# Reshaping a nanobody against a Ferrovibrio NTF2 family protein

The starting design is a 119-residue nanobody modelled against helices and strands of a nuclear transport factor 2 family protein from Ferrovibrio. All structures and binding effects here are computed, not measured.

Target: MSRAVLDSYYAALRAGDFATLERLLTPDVCVQYDGPADVLPWSGRHDGFAGYRRFLTLVREALELVEMVPDATVTEGEWIVMMGRGVWRARSSGREIRVGSTNAFRFRDGLIAEYRVYTDTAAFAALLSSQ

Starting nanobody: EVQLQESGGGLVQAGGSLRLSCAASGRTFSTYFMGWFRQAPGKEREFVAEIEADDGKTYYADSVKGRFTISRDNAKNTVYLQMNSLKPEDTAVYYCAAVRSPWGIYPYWGQGTQVTVSS

Predicted structure:
């Protein structure tokens, strides 16, 4: 399992280096975000690098990640699961929430094949519904 | 929350050097990943360099490797960008950025400092 690939992924993400991000993902990568699509438009399944970029774009249009503190990392089989706490700001209102999140990455042949996000979607829905 | 202020920009001839500084407010400067980005007229903002919080590991865009050096002075709450062998294509507004998360996008930005490289 490649912890080094995950480190490279986050460095590329911070840098906005989408060429490197694409090389770190399998061609059939899948992003899954379980949430209510009518309120959180990035919810559901996103396939391929185009789907991955669309997921990121939708999140960034609505939200700003102010801070993320990693708490723990668990490795099981092909999975690396990172648990942390984040402060998020709604771009529309400037209001902030603090939520925990779990970011799970499944690897295949040393590349990221699946990315799943679990978080307090009720808190995000409430954040984005307040005007 | 951290506030960032860049300085050291100016006009320089091609082949010359400049050193940019970014002063940060806050008591926990040493815990921030610090980065430099730039934006030329009519172009999107692009990554230049990053220095990690803990071990000072550095990352550079390919276009600046070997010419630019990022460094930090935690006692002065300051990050630097030494720019050598400057080219006209380096002309841009340079922004300092900060983040506390090893897995995130930079939320804190300075106001920018102009660098102009004449041919």
């Amino acid at each position: 399992m490649s912890r080094a690939v995950l480190d490279s992924y986050y460095a590329a993400l911070r840098a906005g280096d989408f060429a490197t991000l694409e090389r770190l993902l399998t061609p059939d990568v899948c992003v899954q975000y379980d949430g209510p699509a009518d309120v959180l438009p990035w919810s559901g399944r996103h396939d391929g690098f185009a789907g991955y970029r669309r997921f990121l774009t939708l999140v960034r249009e609505a939200l700003e990640l102010v801070e993320m503190v990693p708490d723990a990392t668990v490795t099981e089989g092909e999975w690396i699961v990172m648990m942390g706490r984040g402060v998020w700001r709604a771009r529309s209102s400037g209001r902030e929430i603090r939520v925990g999140s779990t970011n799970a990455f499944r690897f295949r042949d040393g590349l990221i094949a699946e990315y799943r996000v679990y978080t307090d979607t009720a808190a995000f829905a409430a954040l984005l519904s307040s005007q | 929350e951290v506030q960032l202020q860049e300085s050291g920009g100016g006009l320089v001839q091609a082949g010359g050097s400049l050193r940019l500084s970014c002063a940060a407010s806050g008591r926990t400067f040493s815990t921030y990943f610090m980065g430099w980005f730039r934006q030329a007229p009519g172009k999107e903002r692009e990554f230049v360099a990053e220095i990690e919080a803990d071990d000072g590991k550095t990352y550079y865009a390919d276009s600046v490797k070997g010419r630019f050096t990022i460094s930090r002075d935690n006692a002065k709450n300051t990050v630097y960008l030494q720019m050598n062998s400057l080219k006209p294509e380096d002309t841009a507004v340079y922004y300092c950025a900060a983040v506390r998360s090893p897995w995130g996008i930079y939320p804190y930005w300075g106001q920018g400092t102009q660098v102009t490289v004449s041919s």

Numbering runs sequentially along each chain rather than following an antibody scheme. The nanobody surrounds target R14: F33 and Y106 rest against it, E50 forms a salt bridge, and the P102 backbone accepts a hydrogen bond. Framework residues F37 and F47 cover target A15. In the CDR3 loop, R100 pairs with target E67, I105 meets target R60, and W103 nestles among target Y10, M68, P70 and M82.

Each round makes substitutions in the parent, the best design so far. Residues belong to the nanobody unless marked as the target's.

## Round 1: V99T and P102Y

Q: Is the V99T/P102Y variant predicted to bind more tightly than the parent?

A: Yes, more tightly, and it becomes the parent. Y102 keeps proline's contacts with target R14 and P70, reaches target Y10 and M82, and adds hydrogen bonds to target D7 and the M68 backbone. Nearby, W103 leaves target P70, and E52 gains a salt bridge to target R14. T99, like valine, only grazes that arginine. Tyrosine's broad ring and polar tip are the likelier source of the gain, though neither substitution is tested alone.

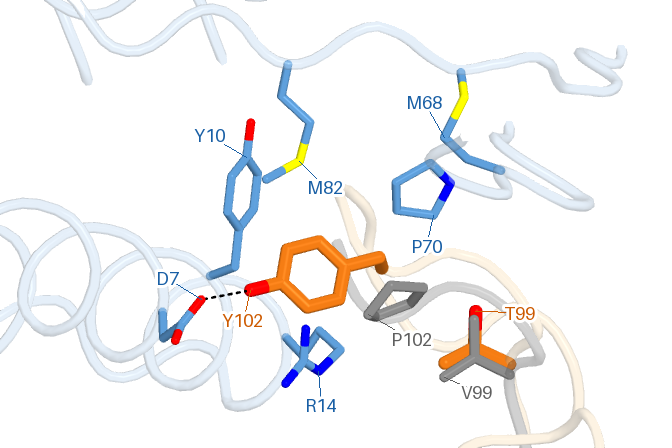
P102Y and V99T near target D7, Y10, R14 and M82, with old side chains gray, new ones orange and target residues blue. Dashes in these pictures mark polar contacts in a single prediction; the discussion ignores those that don't recur across predictions.

## Round 2: E50P and S101D

Q: Is E50P/S101D a weaker or stronger partner in the model?

A: Much weaker, it appears, so the parent stays. The variant has no reliable placement. Proline removes the charge that E50 offers target R14, while aspartate puts a charge beside the hydrophobic target L65. Either could be costly.

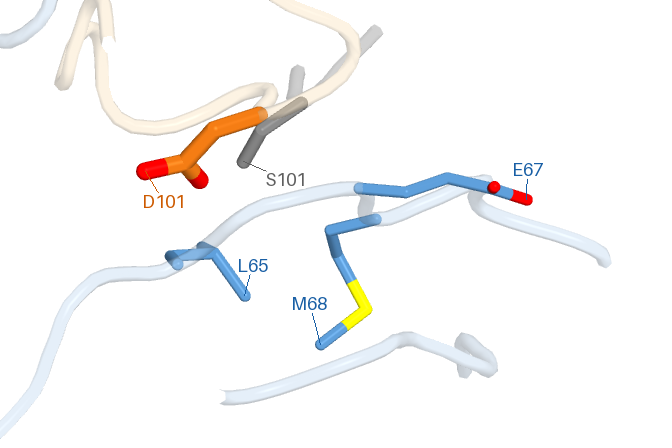
S101D overlaid on the parent's pose, near target L65, E67 and M68.

## Round 3: Y102R and Y106N

Q: What's the call on Y102R/Y106N: keep, cut or indifferent?

A: Cut; predicted binding worsens sharply, and no convincing complex forms. In the parent, Y102 lies against target Y10, P70 and M82, and Y106 flanks target R14. A charged chain and a small amide probably replace those rings poorly.

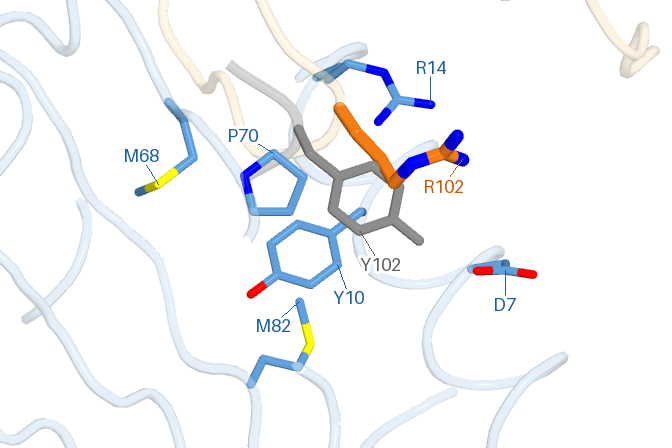
Y102R with target Y10, R14, P70 and M82.

## Round 4: E52M and Y102Q

Q: Is E52M/Y102Q predicted to bind more strongly?

A: No, it appears to bind more weakly and is dropped. M52 loses the salt bridge to target R14. Q102 retains the backbone hydrogen bond to that arginine but none of tyrosine's other contacts, and W103 separates from target S101. The backbone bond alone seems insufficient.

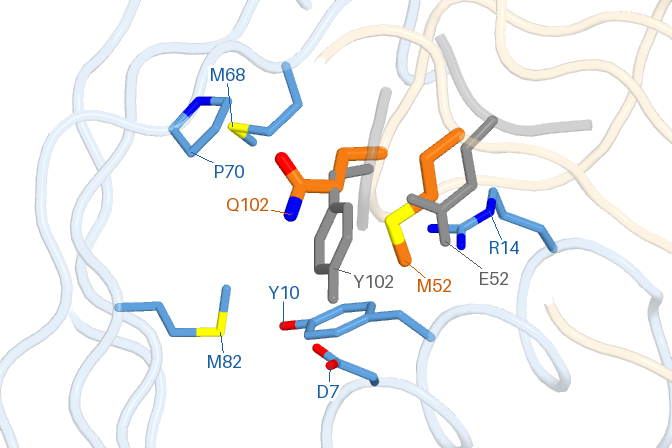
Y102Q and E52M with target Y10, R14, M68 and P70.

## Round 5: F33N and Y102P

Q: Does F33N/Y102P bind more tightly than the parent in the model?

A: No, far less tightly, and the parent stands. The variant finds no dependable position. Restoring proline gives up tyrosine's added contacts, but the starting design docks with proline there, so taking the F33 ring away from target R14 may also hurt.

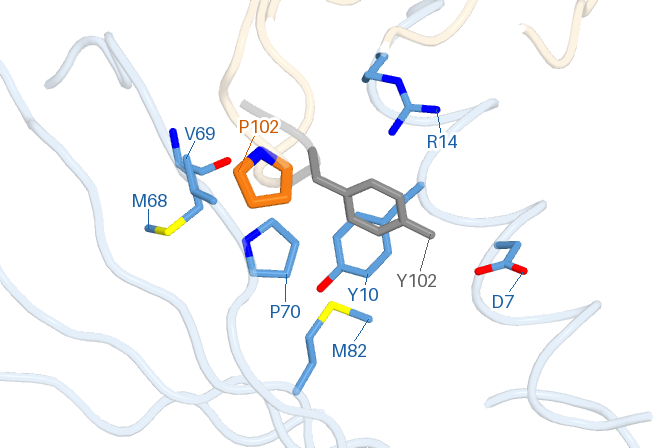
Y102P overlaid on the parent's pose, near target Y10, P70 and M82.

## Round 6: Y102S and Y106L

Q: Does Y102S/Y106L make a weaker or stronger partner?

A: Much weaker, by prediction, so it is discarded. Its placement is uncertain. Serine is probably too short to reach target Y10 and M82, and leucine lacks the flat face that Y106 can present to target R14.

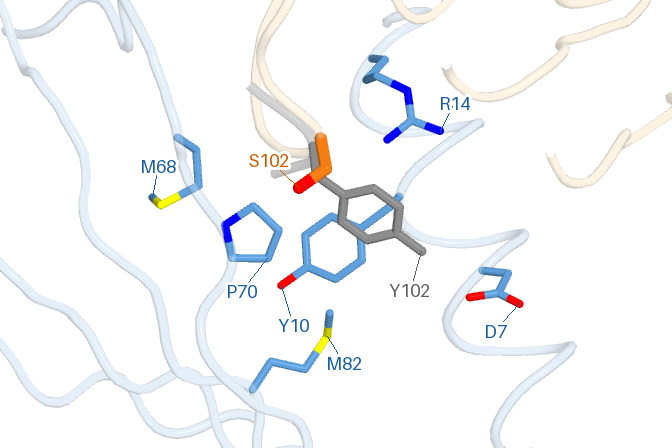
Y102S with target D7, Y10, P70 and M82.

## Round 7: Y102M and Y108W

Q: Keep, cut or indifferent on Y102M/Y108W?

A: Cut; computed binding falls steeply, with no clear docking arrangement. Y108 has no steady target contact to lose, which points toward position 102, where flexible methionine may not stand in for a ring. The added bulk of W108 could also contribute.

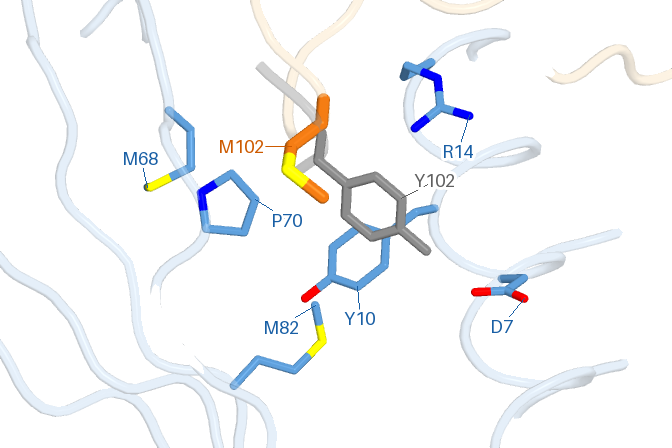
Y102M with target Y10, M68, P70 and M82.

## Round 8: W103I and P107W

Q: Is W103I/P107W expected to bind more strongly?

A: No, it appears far weaker and is set aside. The parent's W103 spans a broad patch including target Y10, M68 and M82, whereas P107 only brushes target E64. The variant cannot be placed reliably, but isoleucine likely underfills that patch, and losing proline may reshape the loop.

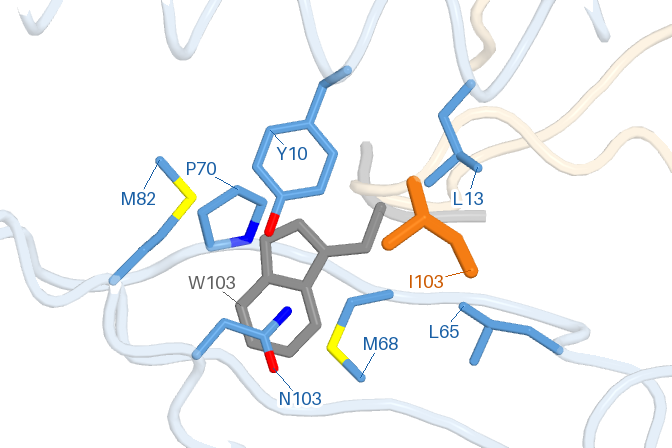
W103I overlaid on the parent's pose, near target Y10, M68 and M82.

## Round 9: R100G and Y106L

Q: Is R100G/Y106L modelled to hold the target more tightly?

A: No, much less tightly, so the parent remains. No trustworthy complex emerges. Glycine removes the salt bridge to target E67 and may loosen the backbone that pairs with target M68, while Y106L takes a ring away from target R14.

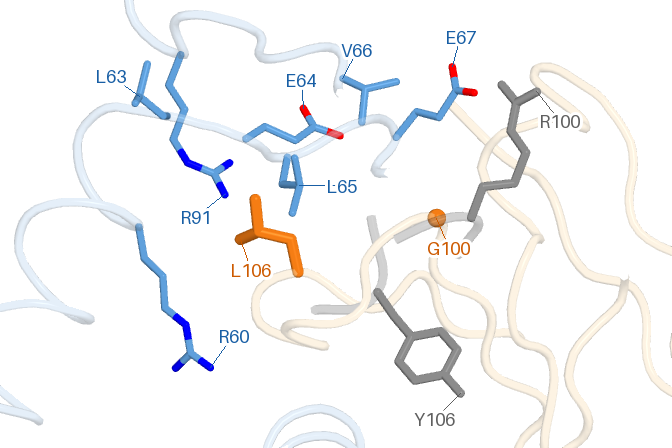
R100G and Y106L with target R60, L65, V66 and E67.

## Round 10: R100M and W103T

Q: Is R100M/W103T a weaker or stronger predicted partner?

A: Far weaker, it appears, and it is rejected. Its binding geometry is unresolved. Methionine has much of arginine's length but no charge for target E67, and threonine offers little of the surface that tryptophan lays against target Y10 and M82.

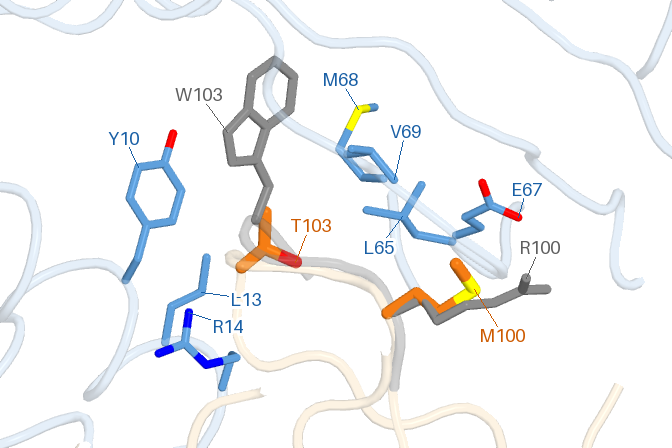
W103T and R100M overlaid on the parent's pose, near target Y10, E67 and M68.

## Round 11: E50I and R100I

Q: What's the verdict on E50I/R100I: keep, cut or indifferent?

A: Cut; modelled binding is much worse, with no settled orientation. Isoleucine can reproduce neither the salt bridge from E50 to target R14 nor the one from R100 to target E67. Hydrophobic contact seems a poor exchange for those charge pairs.

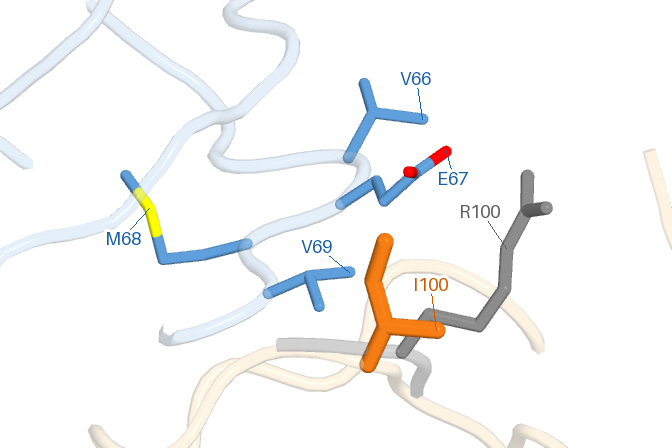
R100I overlaid on the parent's pose, near target V66, E67 and M68.

## Round 12: R100N and W103Q

Q: Is R100N/W103Q predicted to bind more strongly?

A: No, it appears to bind more weakly, and the parent holds. N100 only skims the target strand, losing the salt bridge to target E67 and the backbone bond to target M68. Q103 still meets target Y10 and M68 but no longer reaches target M82 and its neighbours. Both losses plausibly count.

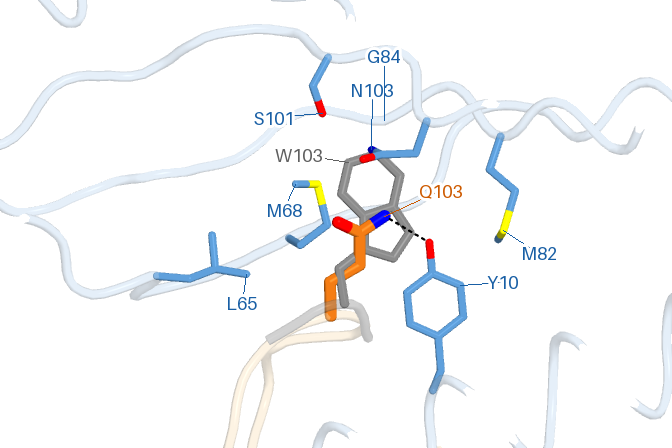
W103Q with target Y10, M68, M82 and G84.

## Round 13: S30K and S101A

Q: Does S30K/S101A bind more tightly than the parent in the model?

A: Yes, more tightly, and both substitutions carry forward. A101 keeps serine's contact with target L65 and adds one with target E67, so a small nonpolar group may fit this spot better than a hydroxyl. Position 30, in CDR1, has no steady target contact before or after, so the contacts cannot explain any share it has.

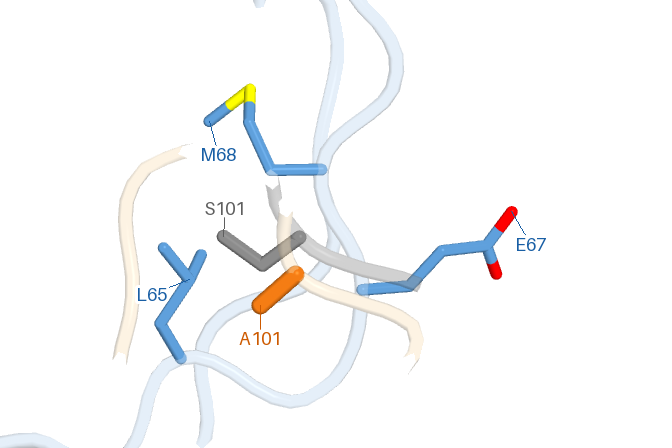
S101A with target L65, E67 and M68.

## Round 14: R100W and A101Y

Q: Is R100W/A101Y a weaker or stronger partner?

A: Much weaker, the prediction suggests, so it is dropped. The parent's R100 and A101 lie close along the target strand from L65 to M68. Two bulky rings may crowd that approach, although the variant's placement is too uncertain to show it.

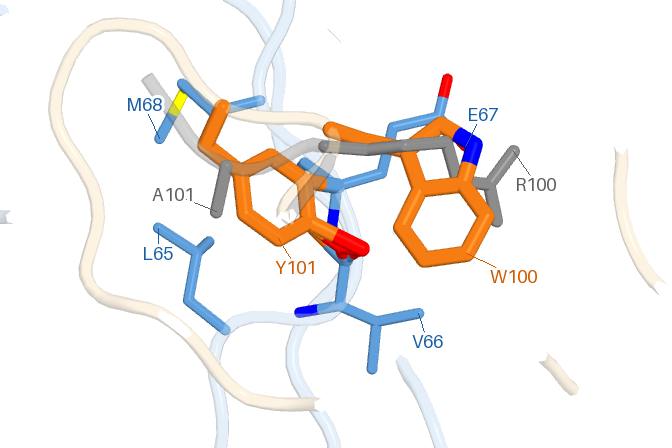
A101Y and R100W with target L65, V66, E67 and M68.

## Round 15: A101K and Y102R

Q: Keep, cut or indifferent on A101K/Y102R?

A: Cut; predicted binding drops greatly, and no credible fit is found. Long, positively charged chains replace a methyl group beside target L65 and a ring beside target Y10, P70 and M82. These largely nonpolar surroundings probably accommodate them poorly.

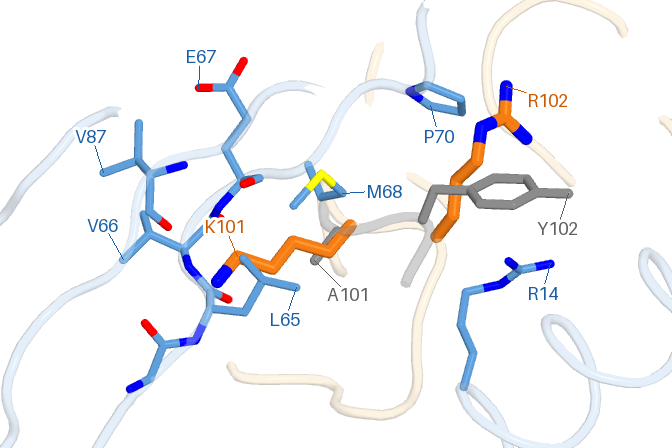
Y102R and A101K overlaid on the parent's pose, near target L65, E67, M68 and P70.

## Round 16: E52Y and I105E

Q: Is E52Y/I105E predicted to bind more strongly?

A: Yes, it appears to, and it becomes the parent. Where I105 only grazes target L13, R14 and R60, E105 lies against target R60 and forms a salt bridge. Y52 gives up glutamate's bridge to target R14 and makes no steady contact, while E50 loses its packing on that arginine but keeps the charge pair. The new bridge may outweigh these losses, though the two substitutions are not separated.

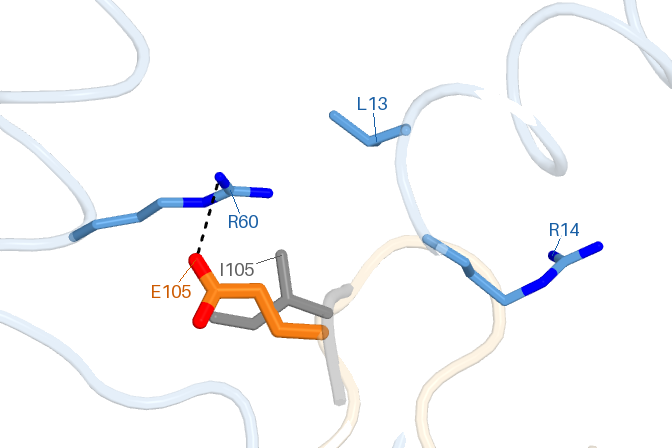
I105E with target L13, R14 and R60.

## Round 17: Y102V and G104A

Q: Is Y102V/G104A expected to bind more tightly than the parent?

A: No, far less tightly, so the parent stays. V102 still touches target P70 and bonds to target R14 through its backbone, but loses target Y10, M68 and M82. A104 gains contact with target L65, apparently too little to compensate, and replacing glycine may itself strain the loop.

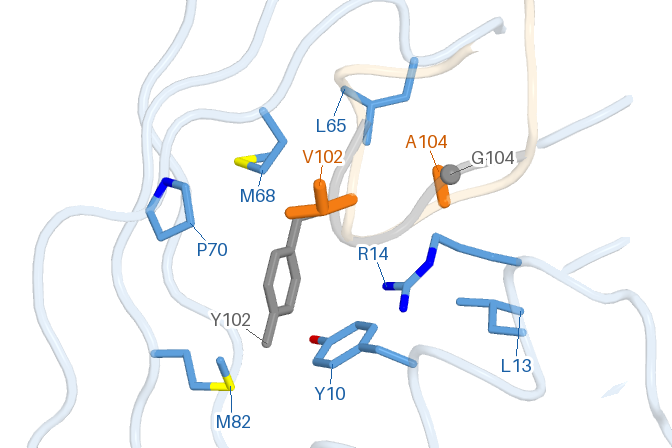
Y102V and G104A with target Y10, R14, L65 and P70.

## Round 18: Y59R and Y106N

Q: Is Y59R/Y106N a weaker or stronger partner in the model?

A: Much weaker, it appears, and it is discarded. It has no reliable binding position. The parent rests Y59 on target A11 and Y106 on target R14, so removing both rings probably weakens its hold on that helix.

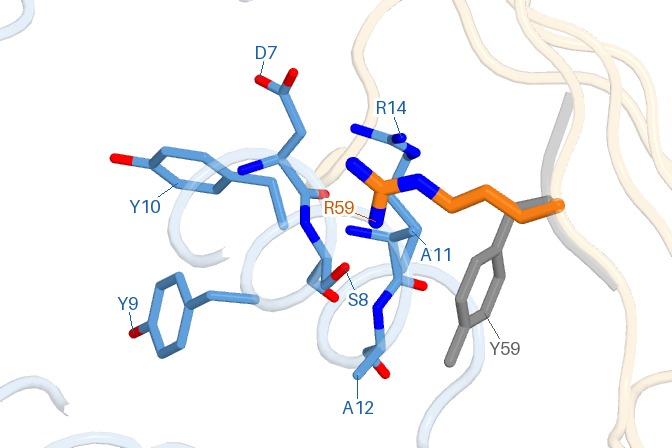
Y59R overlaid on the parent's pose, near target D7, A11 and R14.

## The resulting design

The best design comes from round 16 and carries S30K, E52Y, V99T, S101A, P102Y and I105E. It is predicted to bind far better than the start, with moderate confidence in the modelled interface.

Final nanobody: EVQLQESGGGLVQAGGSLRLSCAASGRTFKTYFMGWFRQAPGKEREFVAEIYADDGKTYYADSVKGRFTISRDNAKNTVYLQMNSLKPEDTAVYYCAATRAYWGEYPYWGQGTQVTVSS

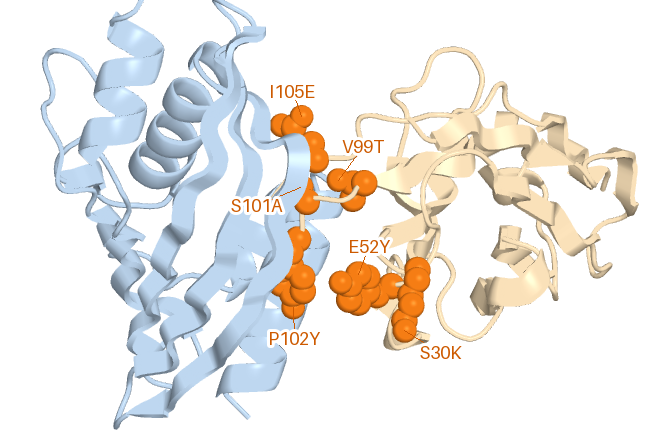
The final complex, with the target pale blue, the nanobody pale orange and side chains that differ from the start as orange spheres.

## What this target wants

The predictions favor large aromatics at nanobody positions 102 and 103, where tyrosine and tryptophan cover target Y10, M68 and M82. Next door, they favor a small residue such as alanine at 101, with the backbones of 100 and 102 bonded to target M68.

Around that core, they favor complementary charges: E50 for target R14, R100 for target E67 and E105 for target R60. K57 also pairs with target D7, but is untested. Aromatics line the target helix, with F33 and Y106 on target R14, Y59 on target A11, and the untested F37 and F47 on target A15.

The predictions disfavor removing the tested rings, neutralizing position 50 or 100, and putting bulk or charge at 101. The salt bridge from position 52, by contrast, appears dispensable. Because every round changes two residues, each of these preferences is an inference from paired substitutions.